# Reading a minibinder's interface with a bacterial isoprenyl transferase

The binder covers a helix near the start of a bacterial isoprenyl transferase. This surface offers leucines and tyrosines flanked by positively charged side chains, with a cluster of arginines from later in the chain alongside. The binder is a 63-residue miniprotein with three helices.

Target sequence: MLIKRLLYYSYEKLLERGVKKNKMPTHLGLILDGNRRYAKEMGYDDLTIGHKLGAKKLDDVLQWCNDLDIKIITIWVFSTENIQRNKEEVEALLNVIQEKIVELTKSPVIKKNGFKIKALGKMDALPDSLKSVIKNAEASTKNNTKHILNIAIGYGGREEIVEAVRKVIREKRVDSIEELANSITTEDITSNLYTNGIPDPDLIIRTSGEIRLSGFLLWQSAYSEFYFCDALWPVFRKIDFFRAIRSYQHRNRRFGR

Starting binder: MSDDYPDDSPDELEEVLEFLRAEFFARGDEEYIRDFLEDIRKKYPDITPEDIEALADFFRSLR

The two are predicted to dock like this:
Amino acid sequence: MLIKRLLYYSYEKLLERGVKKNKMPTHLGLILDGNRRYAKEMGYDDLTIGHKLGAKKLDDVLQWCNDLDIKIITIWVFSTENIQRNKEEVEALLNVIQEKIVELTKSPVIKKNGFKIKALGKMDALPDSLKSVIKNAEASTKNNTKHILNIAIGYGGREEIVEAVRKVIREKRVDSIEELANSITTEDITSNLYTNGIPDPDLIIRTSGEIRLSGFLLWQSAYSEFYFCDALWPVFRKIDFFRAIRSYQHRNRRFGR
Amino acid sequence: MSDDYPDDSPDELEEVLEFLRAEFFARGDEEYIRDFLEDIRKKYPDITPEDIEALADFFRSLR
Repeated sequence: MLIKRLLYYSYEKLLERGVKKNKMPTHLGLILDGNRRYAKEMGYDDLTIGHKLGAKKLDDVLQWCNDLDIKIITIWVFSTENIQRNKEEVEALLNVIQEKIVELTKSPVIKKNGFKIKALGKMDALPDSLKSVIKNAEASTKNNTKHILNIAIGYGGREEIVEAVRKVIREKRVDSIEELANSITTEDITSNLYTNGIPDPDLIIRTSGEIRLSGFLLWQSAYSEFYFCDALWPVFRKIDFFRAIRSYQHRNRRFGR
Repeated sequence: MSDDYPDDSPDELEEVLEFLRAEFFARGDEEYIRDFLEDIRKKYPDITPEDIEALADFFRSLR
């Protein structure tokens, strides 16, 4: 009971000291999964409570990233597949997202720790009120230099790649379809992604026990280390976070990175 | 609730204990232990002197 709590706190503290002595991922990706499942498991009548608790958890994780001096964090909040769901469910989720972005813009975590907010994804399908909140968040944080928080919203990795290819095709000046096909390079694709100018993620963490990326940063994650955590996002613990970082550090040392 | 999944893994507690053993075997002089216990006292200001000493003895036993 109490001694078990003290052992776990001791473990957490020493994990933190250990990870601080080793190289951090420069770019951390997060797939924040398990909000609805958590609400169901806890018996909440209103499943949006899970999304609100998950939004609160994000503040903790951003503070942990700041404490470890992790420069770039990319989170996935709304996929292109989410748009296909029930209209009322989509509106409720987008309202929670909108409220959280407003809160982040004013939050001590963002202001004090110098987070620049950037949105990634296809914006034209989003409600005008959400687009306005996003623009305000980007504008009010544009001069922050310590961290970048990328919010992937209206994002799907397969759709991102298709759009990049279309941009390449429209910009290339060649005489035949065969020449066009042979002229396309991996650099052409990379330079036309939403993440152009940002290094690829070093580590991607997904919560809720799903062992797949579901299209998150599909092109960019080709050489990322992956960590799949069983915890549902609202109850993702500091020890879970440090274990993910430690795992990355062990793999990086072993392979000379 | 956040720390209490429906099924705490025995492997997790074992991992915790193995980690603590390795840490205090390598670095466990009396000053290190006392400095660490002060951090715990700050986190848990209501901890009894008996519990803090039990934890101290546990860490000493790992050396």

All structures and outcomes here are computed predictions, not measurements, and real binding may differ. Each variant makes substitutions in the current lead, the best binder so far, and is compared with it.

## Variant 1

Q: Binder Leu13, in the first helix, only grazes target Tyr8. In your opinion, does Leu13 to Trp push predicted affinity up or down?

A: Up, and this becomes the current lead. Trp13 packs against target Lys4, Leu7 and Tyr8, while binder Leu55 and Phe59 also gain contact with Leu7. The broad indole ring probably fills space that leucine leaves open.

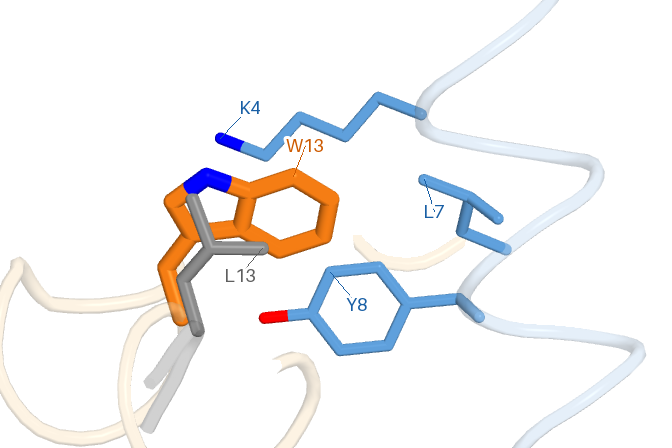
Leu13 to Trp beside target Lys4, Leu7 and Tyr8, with the old side chain gray, the new one orange and target residues blue. Dashes in these pictures mark polar contacts in a single prediction; the text follows the consensus of the predictions, so the two can differ.

## Variant 2

Q: Binder Asp3, in the opening loop, brushes target Arg5. A quick check on Asp3 to Glu: predicted gain, loss or wash?

A: A wash, so the lead stands. Glu3 makes no lasting target contact, suggesting that this position contributes little.

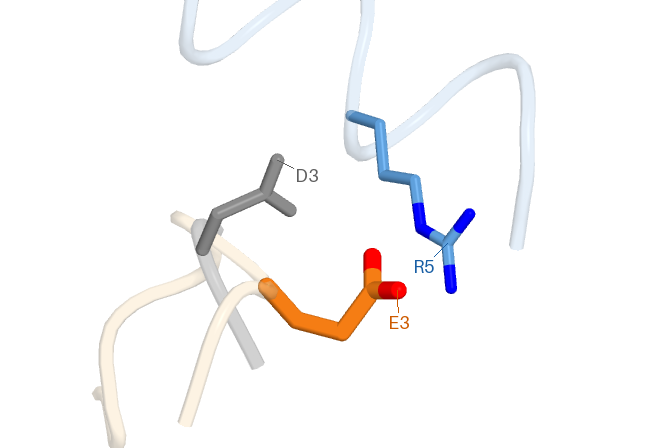
Asp3 to Glu, with target Arg5.

## Variant 3

Q: Binder Asp3 lies near target Arg5, loop residue Gly28 has no steady partner, and Asp39 in the second helix forms a salt bridge with target Arg17. Up, down or flat: how do Asp3 to Glu, Gly28 to Val and Asp39 to Ile affect modelled binding?

A: Down. Glu3 and Val28 hold no contacts, and Ile39 only skims target Tyr9, Lys13 and Arg17. Losing the salt bridge is a plausible cause, though replacing a flexible glycine could also strain the loop.

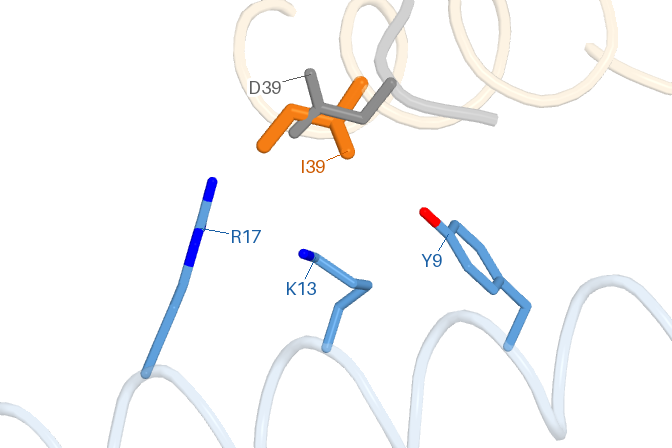
Asp39 to Ile, with target Tyr9, Lys13 and Arg17.

## Variant 4

Q: In the binder's second helix, Phe36 rests on target Ser10, Lys13, Leu14 and Arg17, and Ile40 on Tyr9. Do Phe36 to Leu and Ile40 to Val, together with Asp3 to Glu near target Arg5, improve the predicted fit?

A: Yes, predicted binding improves, and all three carry forward. Leu36 keeps the old partners except Arg17, Val40 keeps Tyr9, and Glu3 merely brushes Arg5. Binder Tyr32 now reaches target Leu14, and binder Asp39 reaches target Lys13. Smaller side chains may let the helix settle better, but neither is tested alone.

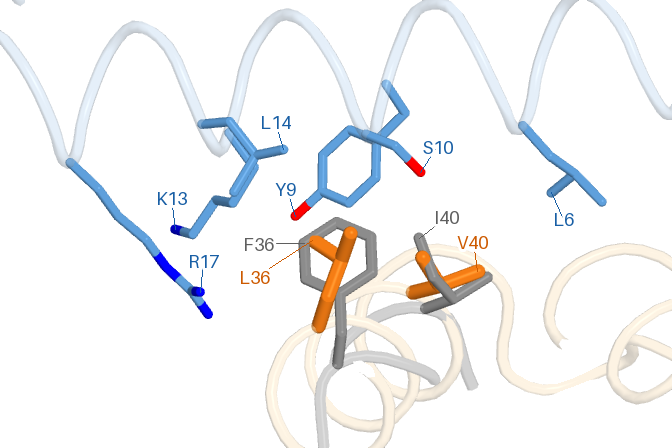
Phe36 to Leu and Ile40 to Val, with target Tyr9, Ser10, Lys13, Leu14 and Arg17.

## Variant 5

Q: Binder Asp4 grazes target Arg237, Phe19 in the first helix lies on target Tyr11, Leu14 and Leu15, and Lys43 in the second lies on target Tyr9. Would you expect Asp4 to Arg, Phe19 to Trp and Lys43 to Trp to raise or lower affinity?

A: Predicted affinity falls sharply. The model cannot place the binder reliably, so no new contacts can be read. Crowding by the tryptophans or repulsion between arginines might be responsible.

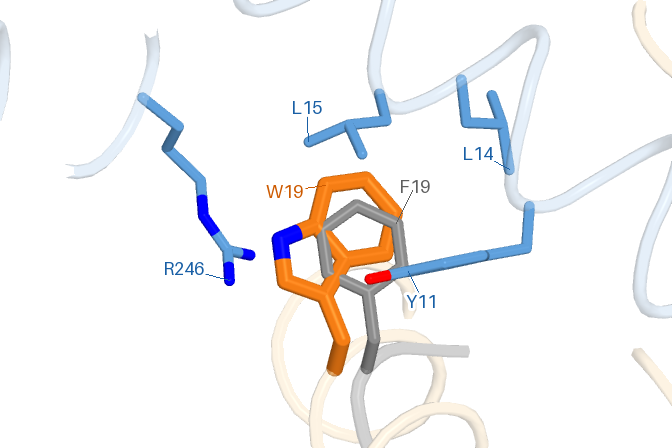
Phe19 to Trp, with target Tyr11, Leu14, Leu15 and Arg246.

## Variant 6

Q: Binder Trp13 covers target Lys4, Leu7 and Tyr8, while Tyr32 and Lys43 in the second helix meet target Leu14 and Tyr9, respectively. Are Trp13 to Phe, Tyr32 to Glu and Lys43 to Ala a predicted gain, loss or wash?

A: A loss. Phe13 and Ala43 keep the same partners, but Glu32 hardly reaches Leu14. Binder Glu15 also loses its bonds to target Tyr11, Arg243 and Arg246. Thinner hydrophobic cover and weaker polar pairing may both contribute.

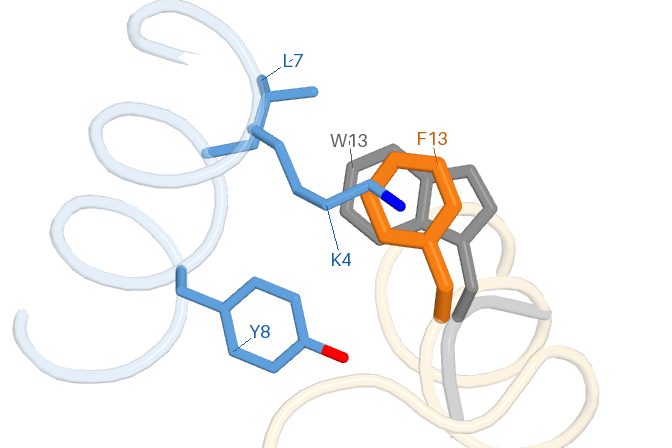
Trp13 to Phe, with target Lys4, Leu7 and Tyr8.

## Variant 7

Q: Binder loop residue Arg27 sits near the like-charged target Lys21, Lys43 rests on target Tyr9, and Leu55 in the third helix packs against target Ile3, Leu6 and Leu7. With Arg27 to Ala, Lys43 to Ser and Leu55 to Arg, is predicted binding up, down or flat?

A: Far down. Ala27 makes no contact, and Ser43 hydrogen-bonds to target Tyr9 and Lys13. Arg55 keeps Leu6 and bonds to target Ser10, but loses Ile3 and Leu7. The new hydrogen bonds probably cannot repay putting a charge in a hydrophobic patch.

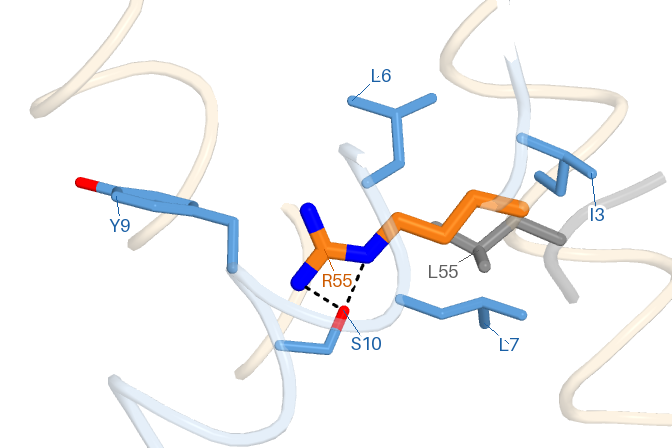
Leu55 to Arg, with target Ile3, Leu6, Leu7 and Ser10.

## Variant 8

Q: Binder Ser2 and Asp11 have no steady target partners. Glu12, in the first helix, packs on target Tyr8 and forms salt bridges with Arg237 and Arg243. Do Ser2 to Pro, Asp11 to Ala and Glu12 to Asp improve modelled complementarity?

A: Yes, predicted binding improves, making this the current lead. Asp12 retains both bridges and hydrogen-bonds to Tyr8, although it lies near the like-charged target Asp240. The shorter acid may fit better. Pro2 and Ala11 make no contacts but could steady the binder, as alanine favors helices, so the credit cannot be assigned.

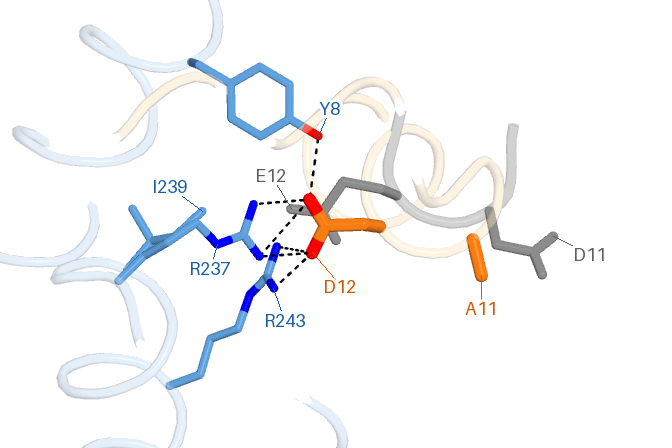
Glu12 to Asp and Asp11 to Ala, with target Tyr8, Arg237 and Arg243.

## Variant 9

Q: Binder Asp35 brushes target Arg17, Asp39 bridges to it and touches target Lys13, and Leu55 covers target Ile3, Leu6 and Leu7. Which way do you think Asp35 to Gly, Asp39 to Glu and Leu55 to Lys push predicted affinity?

A: Steeply down. Gly35 loses contact, while Glu39 bridges to both Lys13 and Arg17. Lys55 lies against target Leu2, Ile3 and Leu6 but leaves Leu7. A charge among these hydrophobic residues is again a likely cost, and glycine may weaken the second helix.

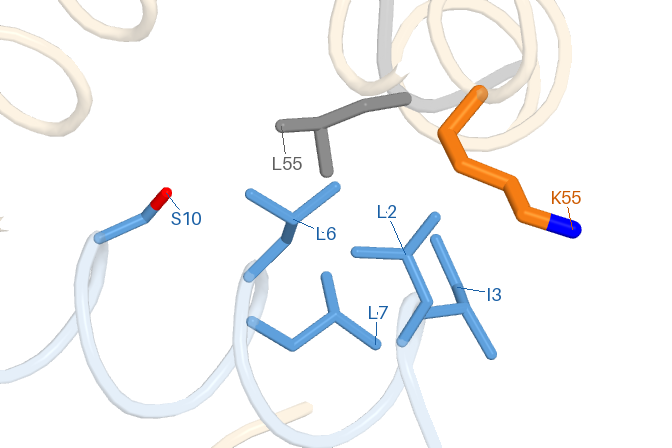
Leu55 to Lys, with target Leu2, Ile3, Leu6 and Leu7.

## Variant 10

Q: In the loop before the binder's third helix, Tyr44 packs on target Arg5, Leu6 and Tyr9, Asp46 has no steady partner, and Ile47 meets target Leu6. Gain, loss or wash: what is predicted for Tyr44 to Ile, Asp46 to Glu and Ile47 to Ala?

A: A loss. Glu46 gains a salt bridge with Arg5, but Ile44 misses Tyr9 and Ala47 scarcely reaches Leu6. The lost packing seems to outweigh the added charge pair.

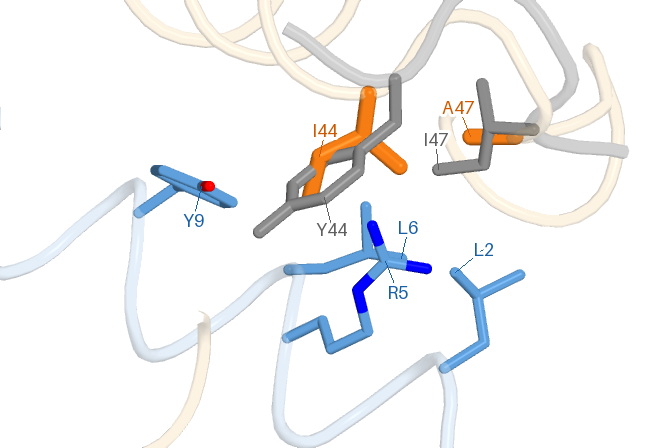
Tyr44 to Ile and Ile47 to Ala, with target Arg5, Leu6 and Tyr9.

## Variant 11

Q: In the binder's first helix, Val16 contacts target Tyr8 and Tyr11, and Phe24 contacts target Leu14. Asp51, in the third, rests on target Leu2. Do Val16 to Ser, Phe24 to Met and Asp51 to Asn leave predicted binding up, down or flat?

A: Down by a wide margin. Ser16 keeps only Tyr11, while Met24 and Asn51 just graze their former partners. A small polar serine probably suits the space between tyrosines poorly, though all three substitutions loosen packing.

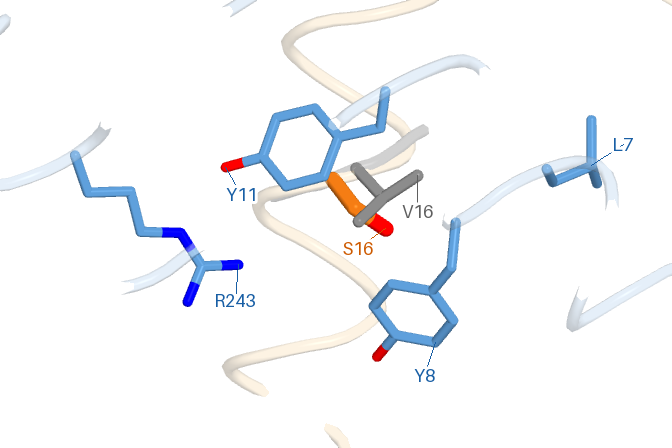
Val16 to Ser, with target Leu7, Tyr8 and Tyr11.

## Variant 12

Q: Binder Asp7, in the opening loop, bridges to target Lys4. Glu15, in the first helix, hydrogen-bonds to target Tyr11 and bridges to Arg246, and Asp51 touches target Leu2. Do Asp7 to Trp, Glu15 to Asp and Asp51 to Ser improve the modelled fit?

A: No, predicted binding worsens. Trp7 trades the salt bridge for packing on Lys4, Asp15 only brushes target Arg243, and Ser51 only brushes target Leu6. Aspartate appears too short at position 15, though the other losses may matter too.

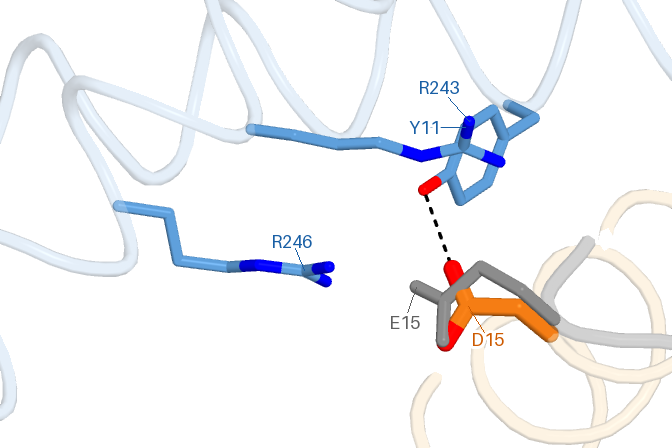
Glu15 to Asp, with target Tyr11, Arg243 and Arg246.

## Variant 13

Q: Binder Val16 meets target Tyr8 and Tyr11, binder Tyr44 meets target Arg5, Leu6 and Tyr9, and binder Leu55 meets target Ile3, Leu6 and Leu7. In your view, do Val16 to Leu, Tyr44 to Arg and Leu55 to Asp push predicted affinity up or down?

A: Far down, with no trustworthy placement of the binder. A charge at position 55 is again a suspect, but Arg44 could also repel target Arg5, and Leu16 could crowd the tyrosines.

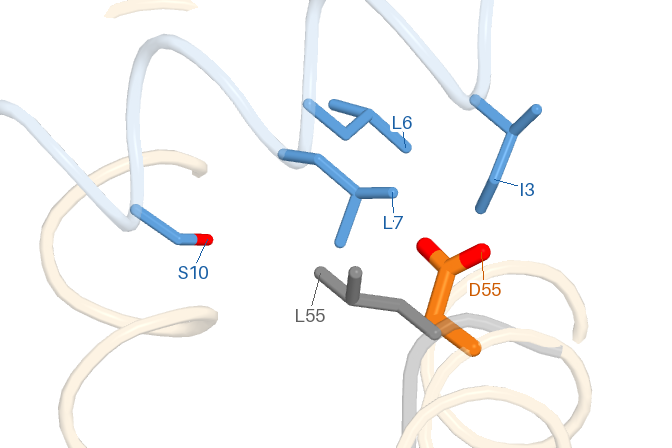
Leu55 to Asp, laid onto the earlier design's pose, with target Ile3, Leu6, Leu7 and Ser10.

## Variant 14

Q: Binder Tyr5 grazes target Arg237, Leu20 in the first helix packs on target Leu7, and Leu36 packs on target Ser10 and Leu14. Are Tyr5 to His, Leu20 to Phe and Leu36 to Met a predicted gain, loss or wash?

A: A large loss. Phe20 spreads over target Leu7, Ser10, Tyr11 and Leu14, yet Met36 keeps only Leu14, His5 loses contact, and binder Phe24 leaves Leu14. The bigger ring may displace its neighbors, so touching more need not mean fitting better.

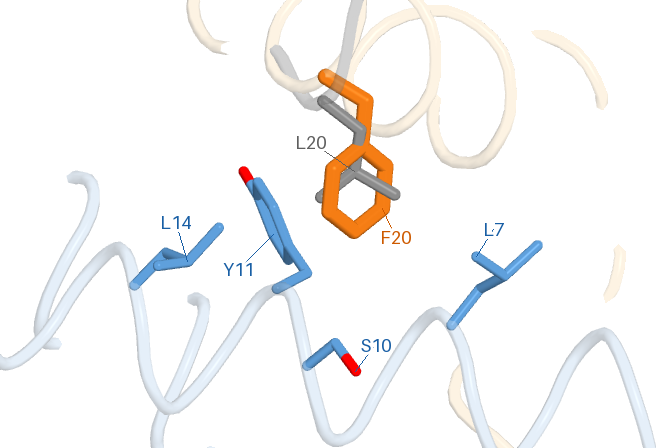
Leu20 to Phe, with target Leu7, Ser10, Tyr11 and Leu14.

## Variant 15

Q: Binder Arg27, in the loop after the first helix, lies near the positive target Lys21. With Arg27 to Asn, is predicted binding up, down or flat?

A: Flat, so the lead stands. Asn27 removes the like-charge pairing and makes no steady contact. Any repulsion at this edge is probably weak.

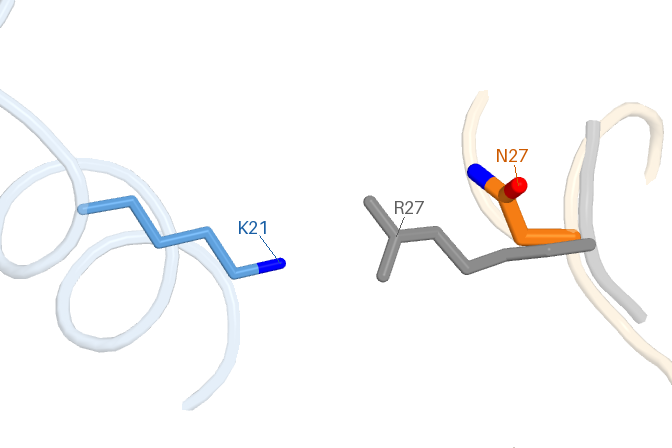
Arg27 to Asn, with target Lys21.

## The resulting design

The best design is variant 8, with a confidently modelled interface and far better predicted binding than the start. It carries Ser2 to Pro, Asp3 to Glu, Asp11 to Ala, Glu12 to Asp, Leu13 to Trp, Phe36 to Leu and Ile40 to Val.

Final binder: MPEDYPDDSPADWEEVLEFLRAEFFARGDEEYIRDLLEDVRKKYPDITPEDIEALADFFRSLR

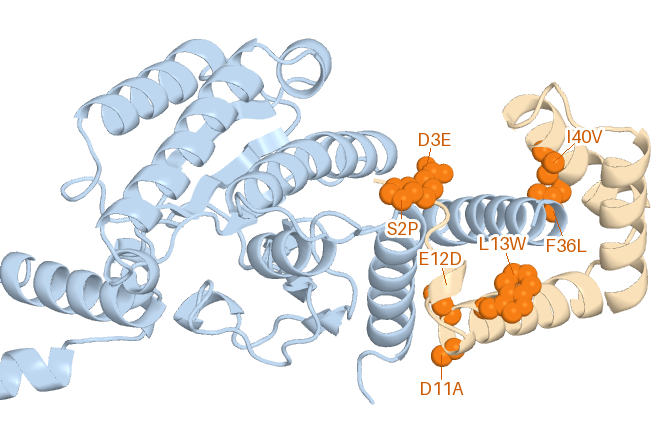
The whole final complex, with the target pale blue, the binder pale orange and side chains that differ from the start as orange spheres.

## What this target wants

The predictions favor close hydrophobic cover of the target's helix. The clearest evidence, from a lone substitution, is for tryptophan at binder position 13, against target Lys4, Leu7 and Tyr8. Grouped substitutions suggest keeping leucine at 55 over target Ile3, Leu6 and Leu7, compact hydrophobic side chains at 16, 20, 36, 40 and 47, and aromatic rings at 19, 24, 32 and 44.

Around this core, the predictions favor acids that reach the target's arginines: binder Asp12 for Arg237 and Arg243, the longer Glu15 for Arg246, and Asp39 for Arg17. The swaps tried alone at binder positions 3 and 27 make little difference.

They argue against charge at binder position 55, where every charged replacement belongs to a variant predicted to bind far worse. More tentatively, they discourage extra bulk at 19 and 20, and giving up hydrophobic packing for an added salt bridge or hydrogen bond.